# An antibody Fv against a bacterial prophage regulatory protein

The starting design is an antibody Fv whose heavy chain (HC) and light chain (LC) meet over a highly charged stretch of a bacterial prophage regulatory protein.

Target sequence: MERKSSALLRRPAVKAKTGLSTSSIYAKMARDEFPKPIRLGPKSVAWIEDEVDAWIAARVAASRQGEAA

Starting design: VH: QVQLVQSGAEVKKPGASVKVSCKASGYTSIDAVYHWVRQAPGQGLEWMGRILYPRGDTKYAPRLQDRVTMTRDTSTSTVYMELSSLRSEDTAVYYCARTHLLVPRSFYWGQGTTVTVSS VL: DVVMTQSPLSLPVTLGQPASISCKSSQSLLDSDGILLLNWFQQRPGQSPRRLIYEGSNRDSGVPDRFSGSGSGTDFTLKISRVEAEDVGVYYCMQYLQFPRTFGQGTRLEIK

Here is the predicted structure of the unmutated complex.
């Protein structure tokens, strides 16, 4: 597996990029269906942008497969 | 399309540890969740925990969290479950199972690994 | 922990007849997106489990359409419209709303 350099996104940026509400982000994380953030400090987290982008790509692909059916 | 092959059967004495491997082959993605589930003879399924394959994040069942460790080796597409301080009630078939991390599809199971704990 | 309770625990069925398996959770499995976080698994004798249903009602790929799942927040049903010989085995529900993930006790389906 290859790691790339990527931006870190705080929750407002994740919401803007995905269109998800805060509750939806955390519900999806709880069921292992959204990337987990990394911890920047005791009460500070951020998401790796490449992981959020992968989630978006997977959701778009899943939606298009459903439409083709 | 994804196959999970687990390591072979083990016979252990109480107090020992066991480490079971689960190797994925076929079309595999880093966006995976691996679960470990065990089944004592004649009994139902018990969820032991899961590991998120990309970064190794774990969650364990509270009953087992002091004795179970799950790890992965991305270079070999293998995940591991280690259970320490074995007791006779740990005698079971141990299964690994794999799902997609990002979308709710695909659920593959390994063939199971029999672990027998006897004095 | 969310307790999952199945009934019946043993289900003898005549070939070609319908079968119905109940699963009840100690709390709602509806998440904030309105999705029921419940799986159904089948375990044939001597085999590993296989998922049949996810999200309460969606069949996994390759699962025959005689299997259907339904339910509401805490009450779930797996139905087999016409039981075939290959359906013999133990059926488990599993919740994945919260950790730890938990299974029901299992329902053994047998041909009488």
């Amino acid at each position: 597996m290859e790691r790339k350099s990527s931006a870190l996104l705080r929750r407002p940026a994740v919401k803007a990029k995905t269109g998800l509400s805060t509750s939806s982000i955390y519900a999806k994380m709880a069921r292992d269906e959204f990337p987990k953030p990394i911890r920047l400090g005791p009460k500070s987290v951020a998401w790796i942008e490449d992981e959020v982008d992968a989630w978006i790509a997977a959701r778009v692909a899943a939606s298009r497969q459903g439409e083709a059916a | 399309q994804v196959q999970l092959v687990q390591s072979g059967a083990e016979v252990k004495k109480p107090g020992a540890s066991v480490k079971v491997s689960c190797k994925a082959s076929g079309y595999t993605s880093i966006d995976a969740v691996y679960h470990w589930v065990r089944q004592a003879p004649g009994q139902g399924l018990e969820w032991m925990g899961r590991i998120l394959y990309p970064r190794g994040d774990t969650k364990y069942a509270p009953r087992l969290q002091d004795r179970v460790t799950m790890t992965r080796d991305t270079s070999t597409s293998t995940v591991y479950m280690e259970l320490s301080s074995l007791r006779s009630e740990d005698t079971a078939v141990y299964y690994c199972a794999r799902t997609h991390l990002l979308v709710p599809r695909s659920f593959y199971w390994g063939q199971g690994t029999t672990v027998t704990v006897s004095s | 922990d969310v307790v999952m309770t199945q009934s019946p625990l043993s289900l003898p069925v005549t070939l070609g007849q319908p079968a119905s398996i109940s699963c009840k959770s100690s709390q709602s499995l509806l998440d904030s997106d309105g999705i029921l976080l419940l799986n159904w698994f089948q375990q044939r004798p001597g085999q590993s489990p296989r998922r049949l249903i996810y999200e309460g009602s969606n069949r996994d790929s390759g699962v025959p359409d005689r299997f259907s799942g339904s339910g509401s927040g805490t009450d779930f049903t797996l139905k087999i419209s016409r039981v075939e010989a290959e359906d013999v085995g133990v059926y488990y529900c599993m919740q994945y709303l919260q950790f730890p993930r938990t299974f029901g006790q299992g329902t053994r389906l047998e041909i009488k």

Numbering runs sequentially along each chain. HC R50 and LC R101 form salt bridges with target D32, while LC D31 and D33 pair with target R31. To one side, HC R55 reaches target E51, and HC L102 and V103 rest against the helix bearing target A58.

All structures and effects come from computation, not from experiment. Each variant is made from the baseline, the best design so far, and compared with it.

## The heavy chain's first and third loops

Would you expect HC L101R to destabilise the complex?

Prediction: No, stability likely stays about the same, and the baseline stands.

In CDR-H3, leucine lies against target D32. Arginine instead forms a salt bridge with target E51, and the pose shifts. HC L102 gains packing on target P35 and E51, but HC R55 loses its bridge to E51 and HC L52 leaves target D32 and K36. The gains and losses plausibly cancel.

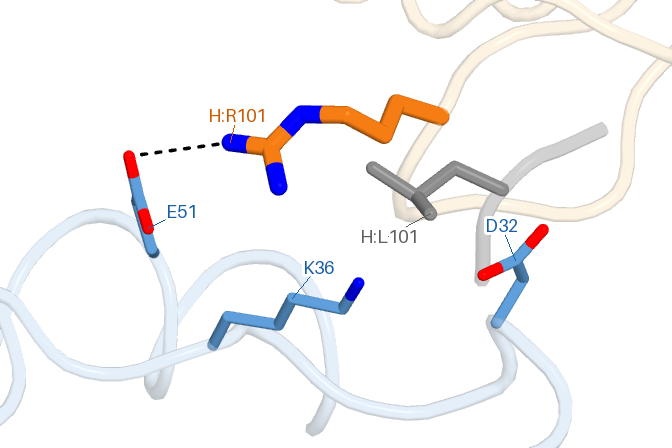
HC L101R is shown with target D32, K36 and E51, the old side chain in gray, the new in orange and the target residues in blue. Each close-up shows one of several predicted models, with close polar atoms joined by dashes; only those that persist from model to model count as bonds in the text.

Does the HC D31H variant hold on to the target more tightly?

Prediction: Seemingly yes, and it becomes the baseline.

This CDR-H1 aspartate has no lasting contact, and histidine only grazes target A54. So light a touch hardly explains the gain, though removing a negative charge in the vicinity of target E51 may help.

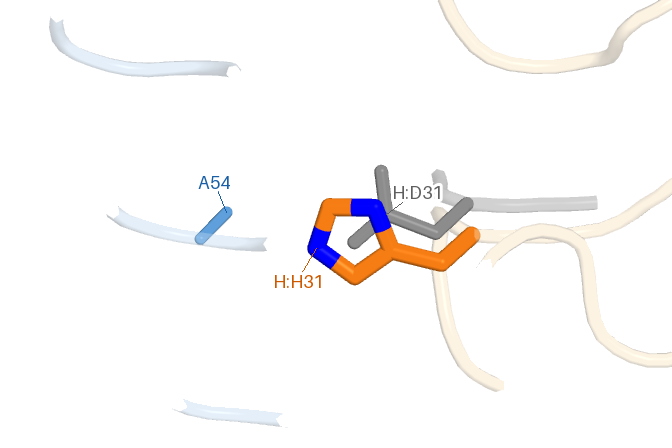
HC D31H is shown with target A54.

What is the verdict on HC P104I?

Prediction: Detrimental, so proline stays.

Both side chains sit against target E33, leaving the loss unexplained by contacts. Proline restricts the backbone and may hold CDR-H3 in a useful shape.

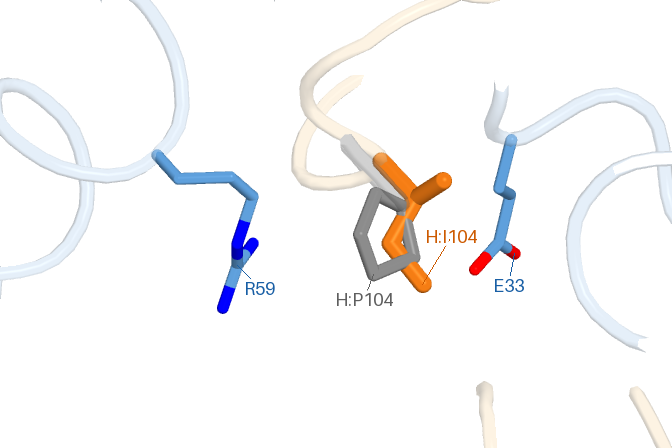
HC P104I is shown with target E33 and R59.

## The heavy chain's second loop and the light-chain contacts

Do HC R55H and LC D33G together tighten or loosen the modelled complex?

Prediction: They loosen it, and neither is kept.

In the baseline, HC R55 in CDR-H2 bridges to target E51 and hydrogen-bonds to the backbone of K36. LC D33 in CDR-L1 hydrogen-bonds to target S24 and pairs with K28 and R31. The variant cannot be placed reliably. Histidine is shorter than arginine and mostly uncharged, and glycine has no carboxylate, so either swap could contribute.

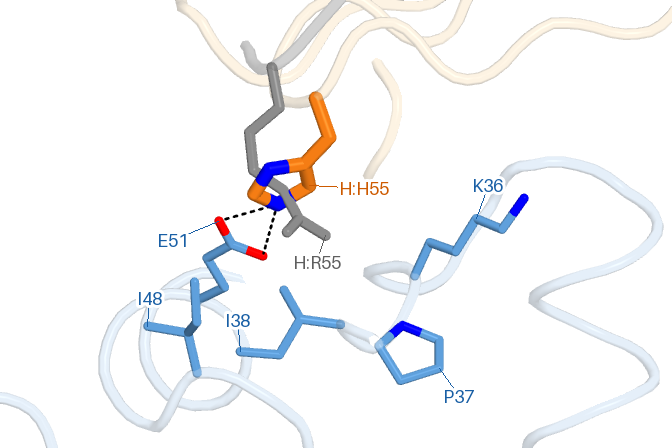
HC R55H is shown with target K36, P37, I38, I48 and E51.

Could you say whether LC L37Y with LC R101Y is likely to hurt the interaction?

Prediction: Yes, it likely hurts it badly, and the baseline stands.

LC L37 in CDR-L1 leans on target R31, while LC R101 in CDR-L3 bridges to target D32 and hydrogen-bonds to the backbone of A30. No dependable pose emerges with the tyrosines. Crowding at the first position and lost charge at the second are both plausible causes.

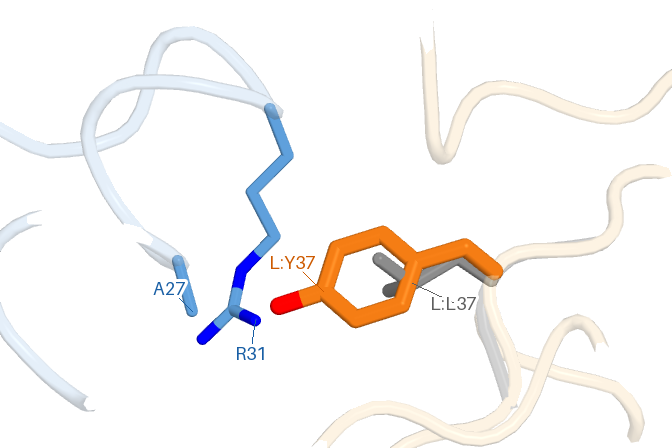
LC L37Y is shown with target A27 and R31, the variant laid onto the earlier design's pose.

Would you expect HC R55D to destabilise the complex?

Prediction: No, stability is likely much the same. The swap is not carried forward.

Arginine's links to target E51 and the K36 backbone give way to a salt bridge between aspartate and K36. As the pose shifts, LC D31 and E55 gain bridges to target K28 and R59 respectively, while HC R50 and L52 lose packing on target D32. With both an acid and a base within reach, this position seems to accommodate either charge.

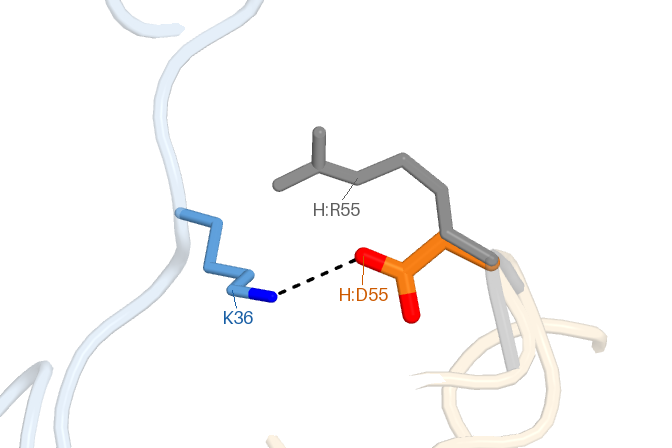
HC R55D is shown with target K36, the old binder laid onto the new pose.

Does the variant with HC V33D and HC R55M grip the target more tightly?

Prediction: Seemingly not; its grip loosens greatly, and both swaps are dropped.

HC V33 in CDR-H1 brushes target D32, so an aspartate there may be repelled. Methionine cannot reproduce the bridge from HC R55 to target E51. The tolerance of HC R55D casts suspicion on V33D, but that earlier aspartate found a replacement bridge, which methionine cannot. The new pose is uncertain, and neither swap is isolated.

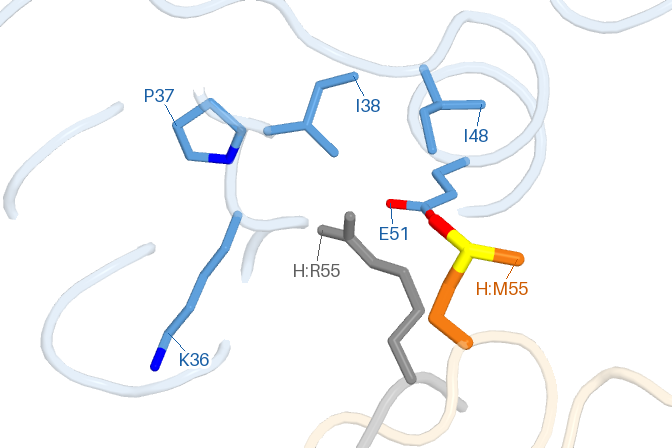
HC R55M is shown with target K36, P37, I38, I48 and E51.

What is the verdict on HC R50Q with HC D57R?

Prediction: Strongly detrimental, leaving the baseline unchanged.

Both positions lie in CDR-H2. HC R50 packs and forms a salt bridge with target D32, and HC D57 lies against target K36. The variant has no trustworthy pose, but chemistry suggests two costs: glutamine removes the charge facing D32, and arginine brings a like charge toward K36.

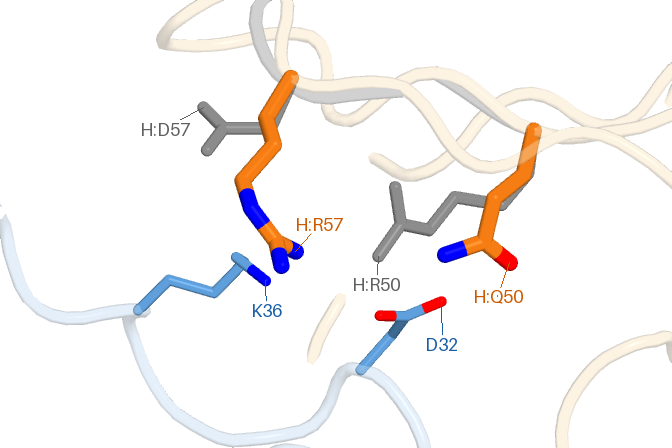
HC D57R and R50Q are shown with target D32 and K36, the variant laid onto the earlier design's pose.

In the model, do LC D31L and LC L37F tighten or loosen the complex?

Prediction: They loosen it considerably, and neither is retained.

These CDR-L1 residues share target R31, aspartate pairing with its charge and leucine packing alongside. Where the replacements would sit is unclear. The first cannot form a salt bridge, and the second may be too bulky. Both variants with a ring at LC 37 fare poorly, but each carries another swap.

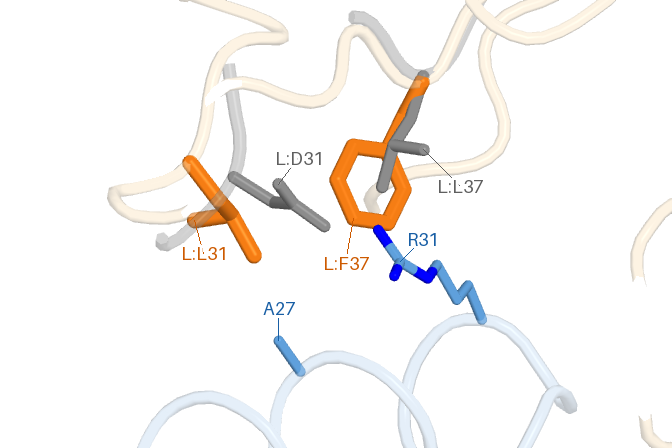
LC D31L and L37F are shown with target A27 and R31.

## The heavy chain around target D32

Could you say whether HC L101R with HC V103N is likely to hurt the interaction?

Prediction: No, it should help. Both swaps join HC D31H in the baseline.

Where leucine only packs against target D32, arginine adds a salt bridge to it, rests on K36 and hydrogen-bonds to the backbones of M29 and F34. Its own backbone also bonds to that of target F34. Asparagine lies against target A58, as valine does. The pose shifts, bringing HC H31 and L102 onto target E51, while HC R50 and L52 lose packing on target D32.

HC L101R alone is neutral in the starting design, so its new contacts may depend on V103N, on D31H, or on both.

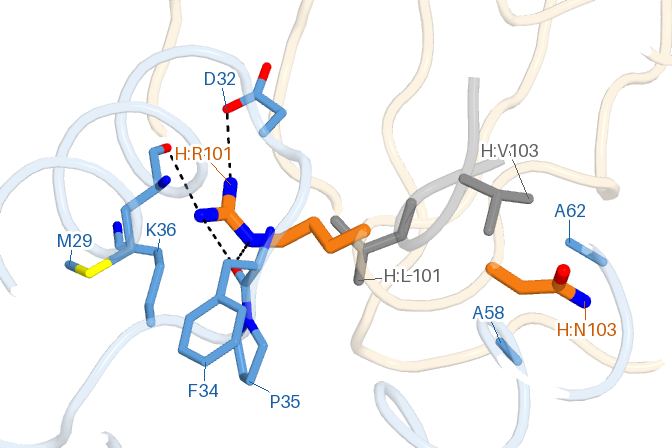
HC L101R and V103N are shown with target M29, D32, F34, P35, K36, A58 and A62.

Would you expect HC R50N with HC R101S to destabilise the complex?

Prediction: Yes, the complex is likely severely destabilised. Both arginines stay.

Each bridges to target D32, and HC R101 also grips the neighbouring target backbone. The variant yields no reliable placement. Short, neutral side chains probably lack both the reach and the charge that this site favors.

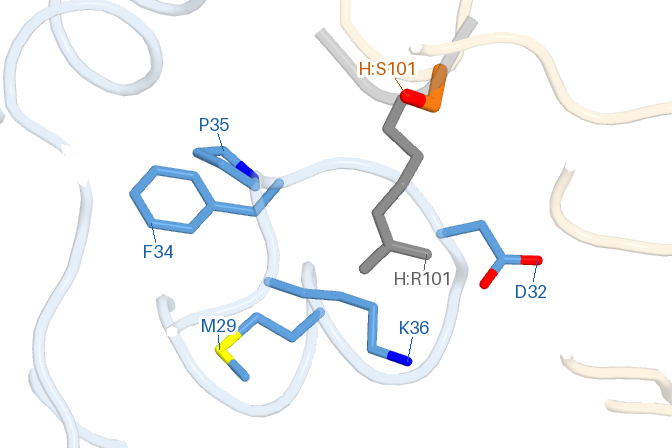
HC R101S is shown with target M29, D32, F34, P35 and K36, the variant laid onto the earlier design's pose.

## The heavy chain's first and second loops

Does the HC A32D variant hold on more tightly?

Prediction: Seemingly not; its grip stays similar, and alanine remains.

Neither residue makes lasting contact from this CDR-H1 position, so the added charge apparently has little to attract or repel.

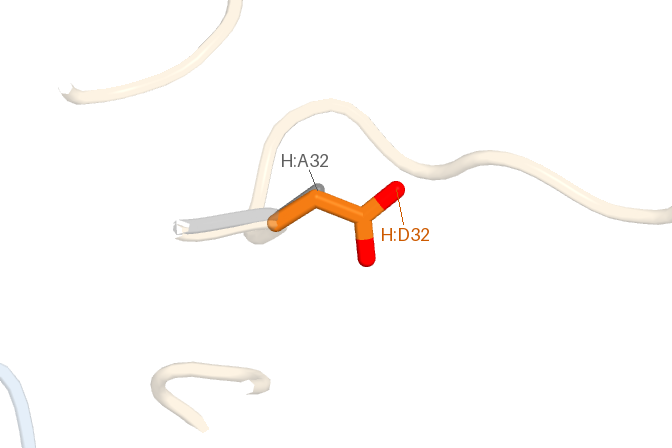
HC A32D is shown, with no target residue close enough to be drawn.

What is the verdict on HC I30N?

Prediction: Neutral, so the baseline is unchanged.

Isoleucine, also in CDR-H1, just skims target E51, and asparagine loses that touch. Elsewhere, HC R105 gains a hydrogen bond to target Q65, while HC R55 settles against the like-charged target K36. These changes may offset one another.

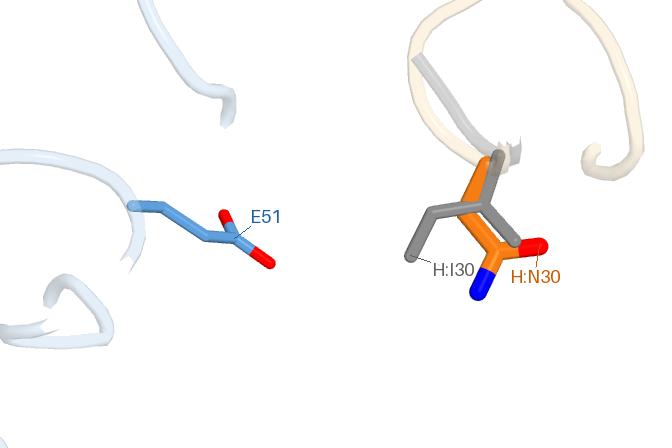
HC I30N is shown with target E51.

Does HC R50H tighten or loosen the modelled complex?

Prediction: It loosens it greatly, and arginine is kept.

The baseline's salt bridge from HC R50 to target D32 has no clear counterpart, since the variant cannot be confidently positioned. Histidine is probably too short and too rarely charged to substitute. This lone swap suggests that losing HC R50 could also account for the paired variants containing R50Q and R50N.

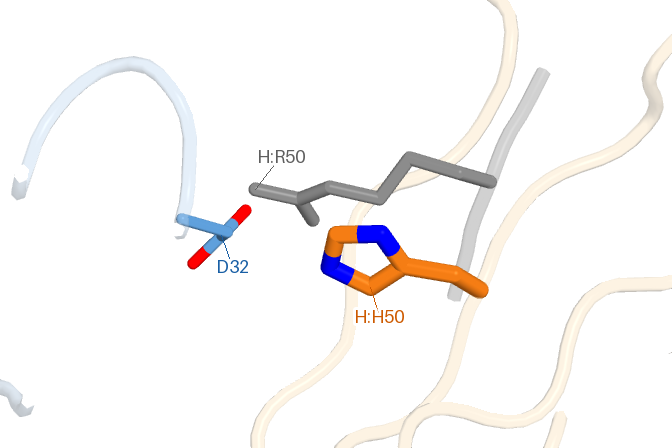
HC R50H is shown with target D32.

Could you say whether HC P54D is likely to hurt the interaction?

Prediction: No, it should help, and the variant becomes the baseline.

This CDR-H2 proline has no persistent target contact, whereas aspartate forms a salt bridge with target K36. Unlike HC R55D, the swap supplies an acid for that lysine without replacing a contacting residue, which may explain the gain.

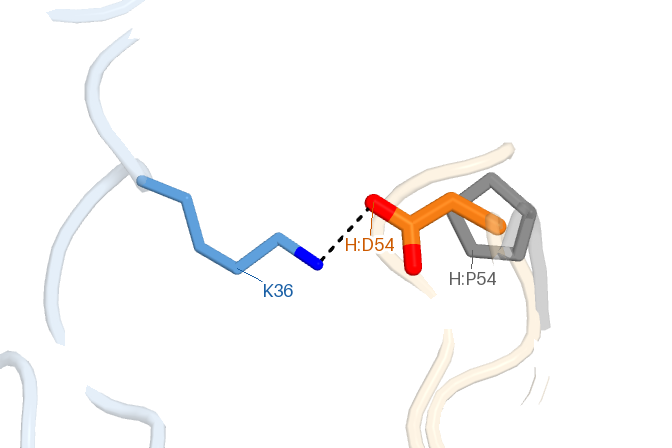
HC P54D is shown with target K36.

## The whole interface

The best design carries HC D31H, P54D, L101R and V103N. It is predicted to be far better than the start, and its interface is modelled with confidence.

Final design: VH: QVQLVQSGAEVKKPGASVKVSCKASGYTSIHAVYHWVRQAPGQGLEWMGRILYDRGDTKYAPRLQDRVTMTRDTSTSTVYMELSSLRSEDTAVYYCARTHRLNPRSFYWGQGTTVTVSS VL: DVVMTQSPLSLPVTLGQPASISCKSSQSLLDSDGILLLNWFQQRPGQSPRRLIYEGSNRDSGVPDRFSGSGSGTDFTLKISRVEAEDVGVYYCMQYLQFPRTFGQGTRLEIK

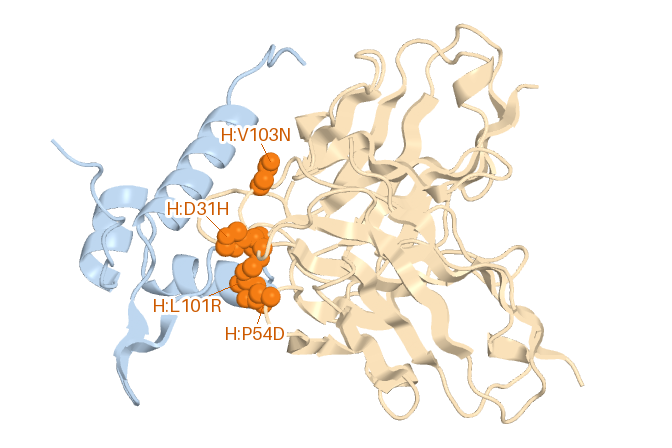
The whole final complex is shown with the target in pale blue, the binder in pale orange and the side chains that differ from the start as orange spheres.

The predictions favor long, positive side chains at HC 50 and 101 to meet target D32, with the clearest evidence for HC R50. HC R101 is favored in the company of HC N103, against target A58, and HC H31, which ends up hydrogen-bonded to target E51.

Around this centre, they favor acids facing the target's bases: HC D54 and D57 at target K36, and LC D31 and D33 at the target K28 and R31 patch. LC L37 and R101 also engage target R31, although the light-chain evidence comes only from paired swaps. Proline is preferred to isoleucine at HC 104, while HC 30 and 32 tolerate the swaps tried.

The predictions argue against shortening or neutralising the arginines around target D32. More tentatively, they disfavor an acid at HC 33, loss of the CDR-L1 aspartates, and an aromatic ring at LC 37.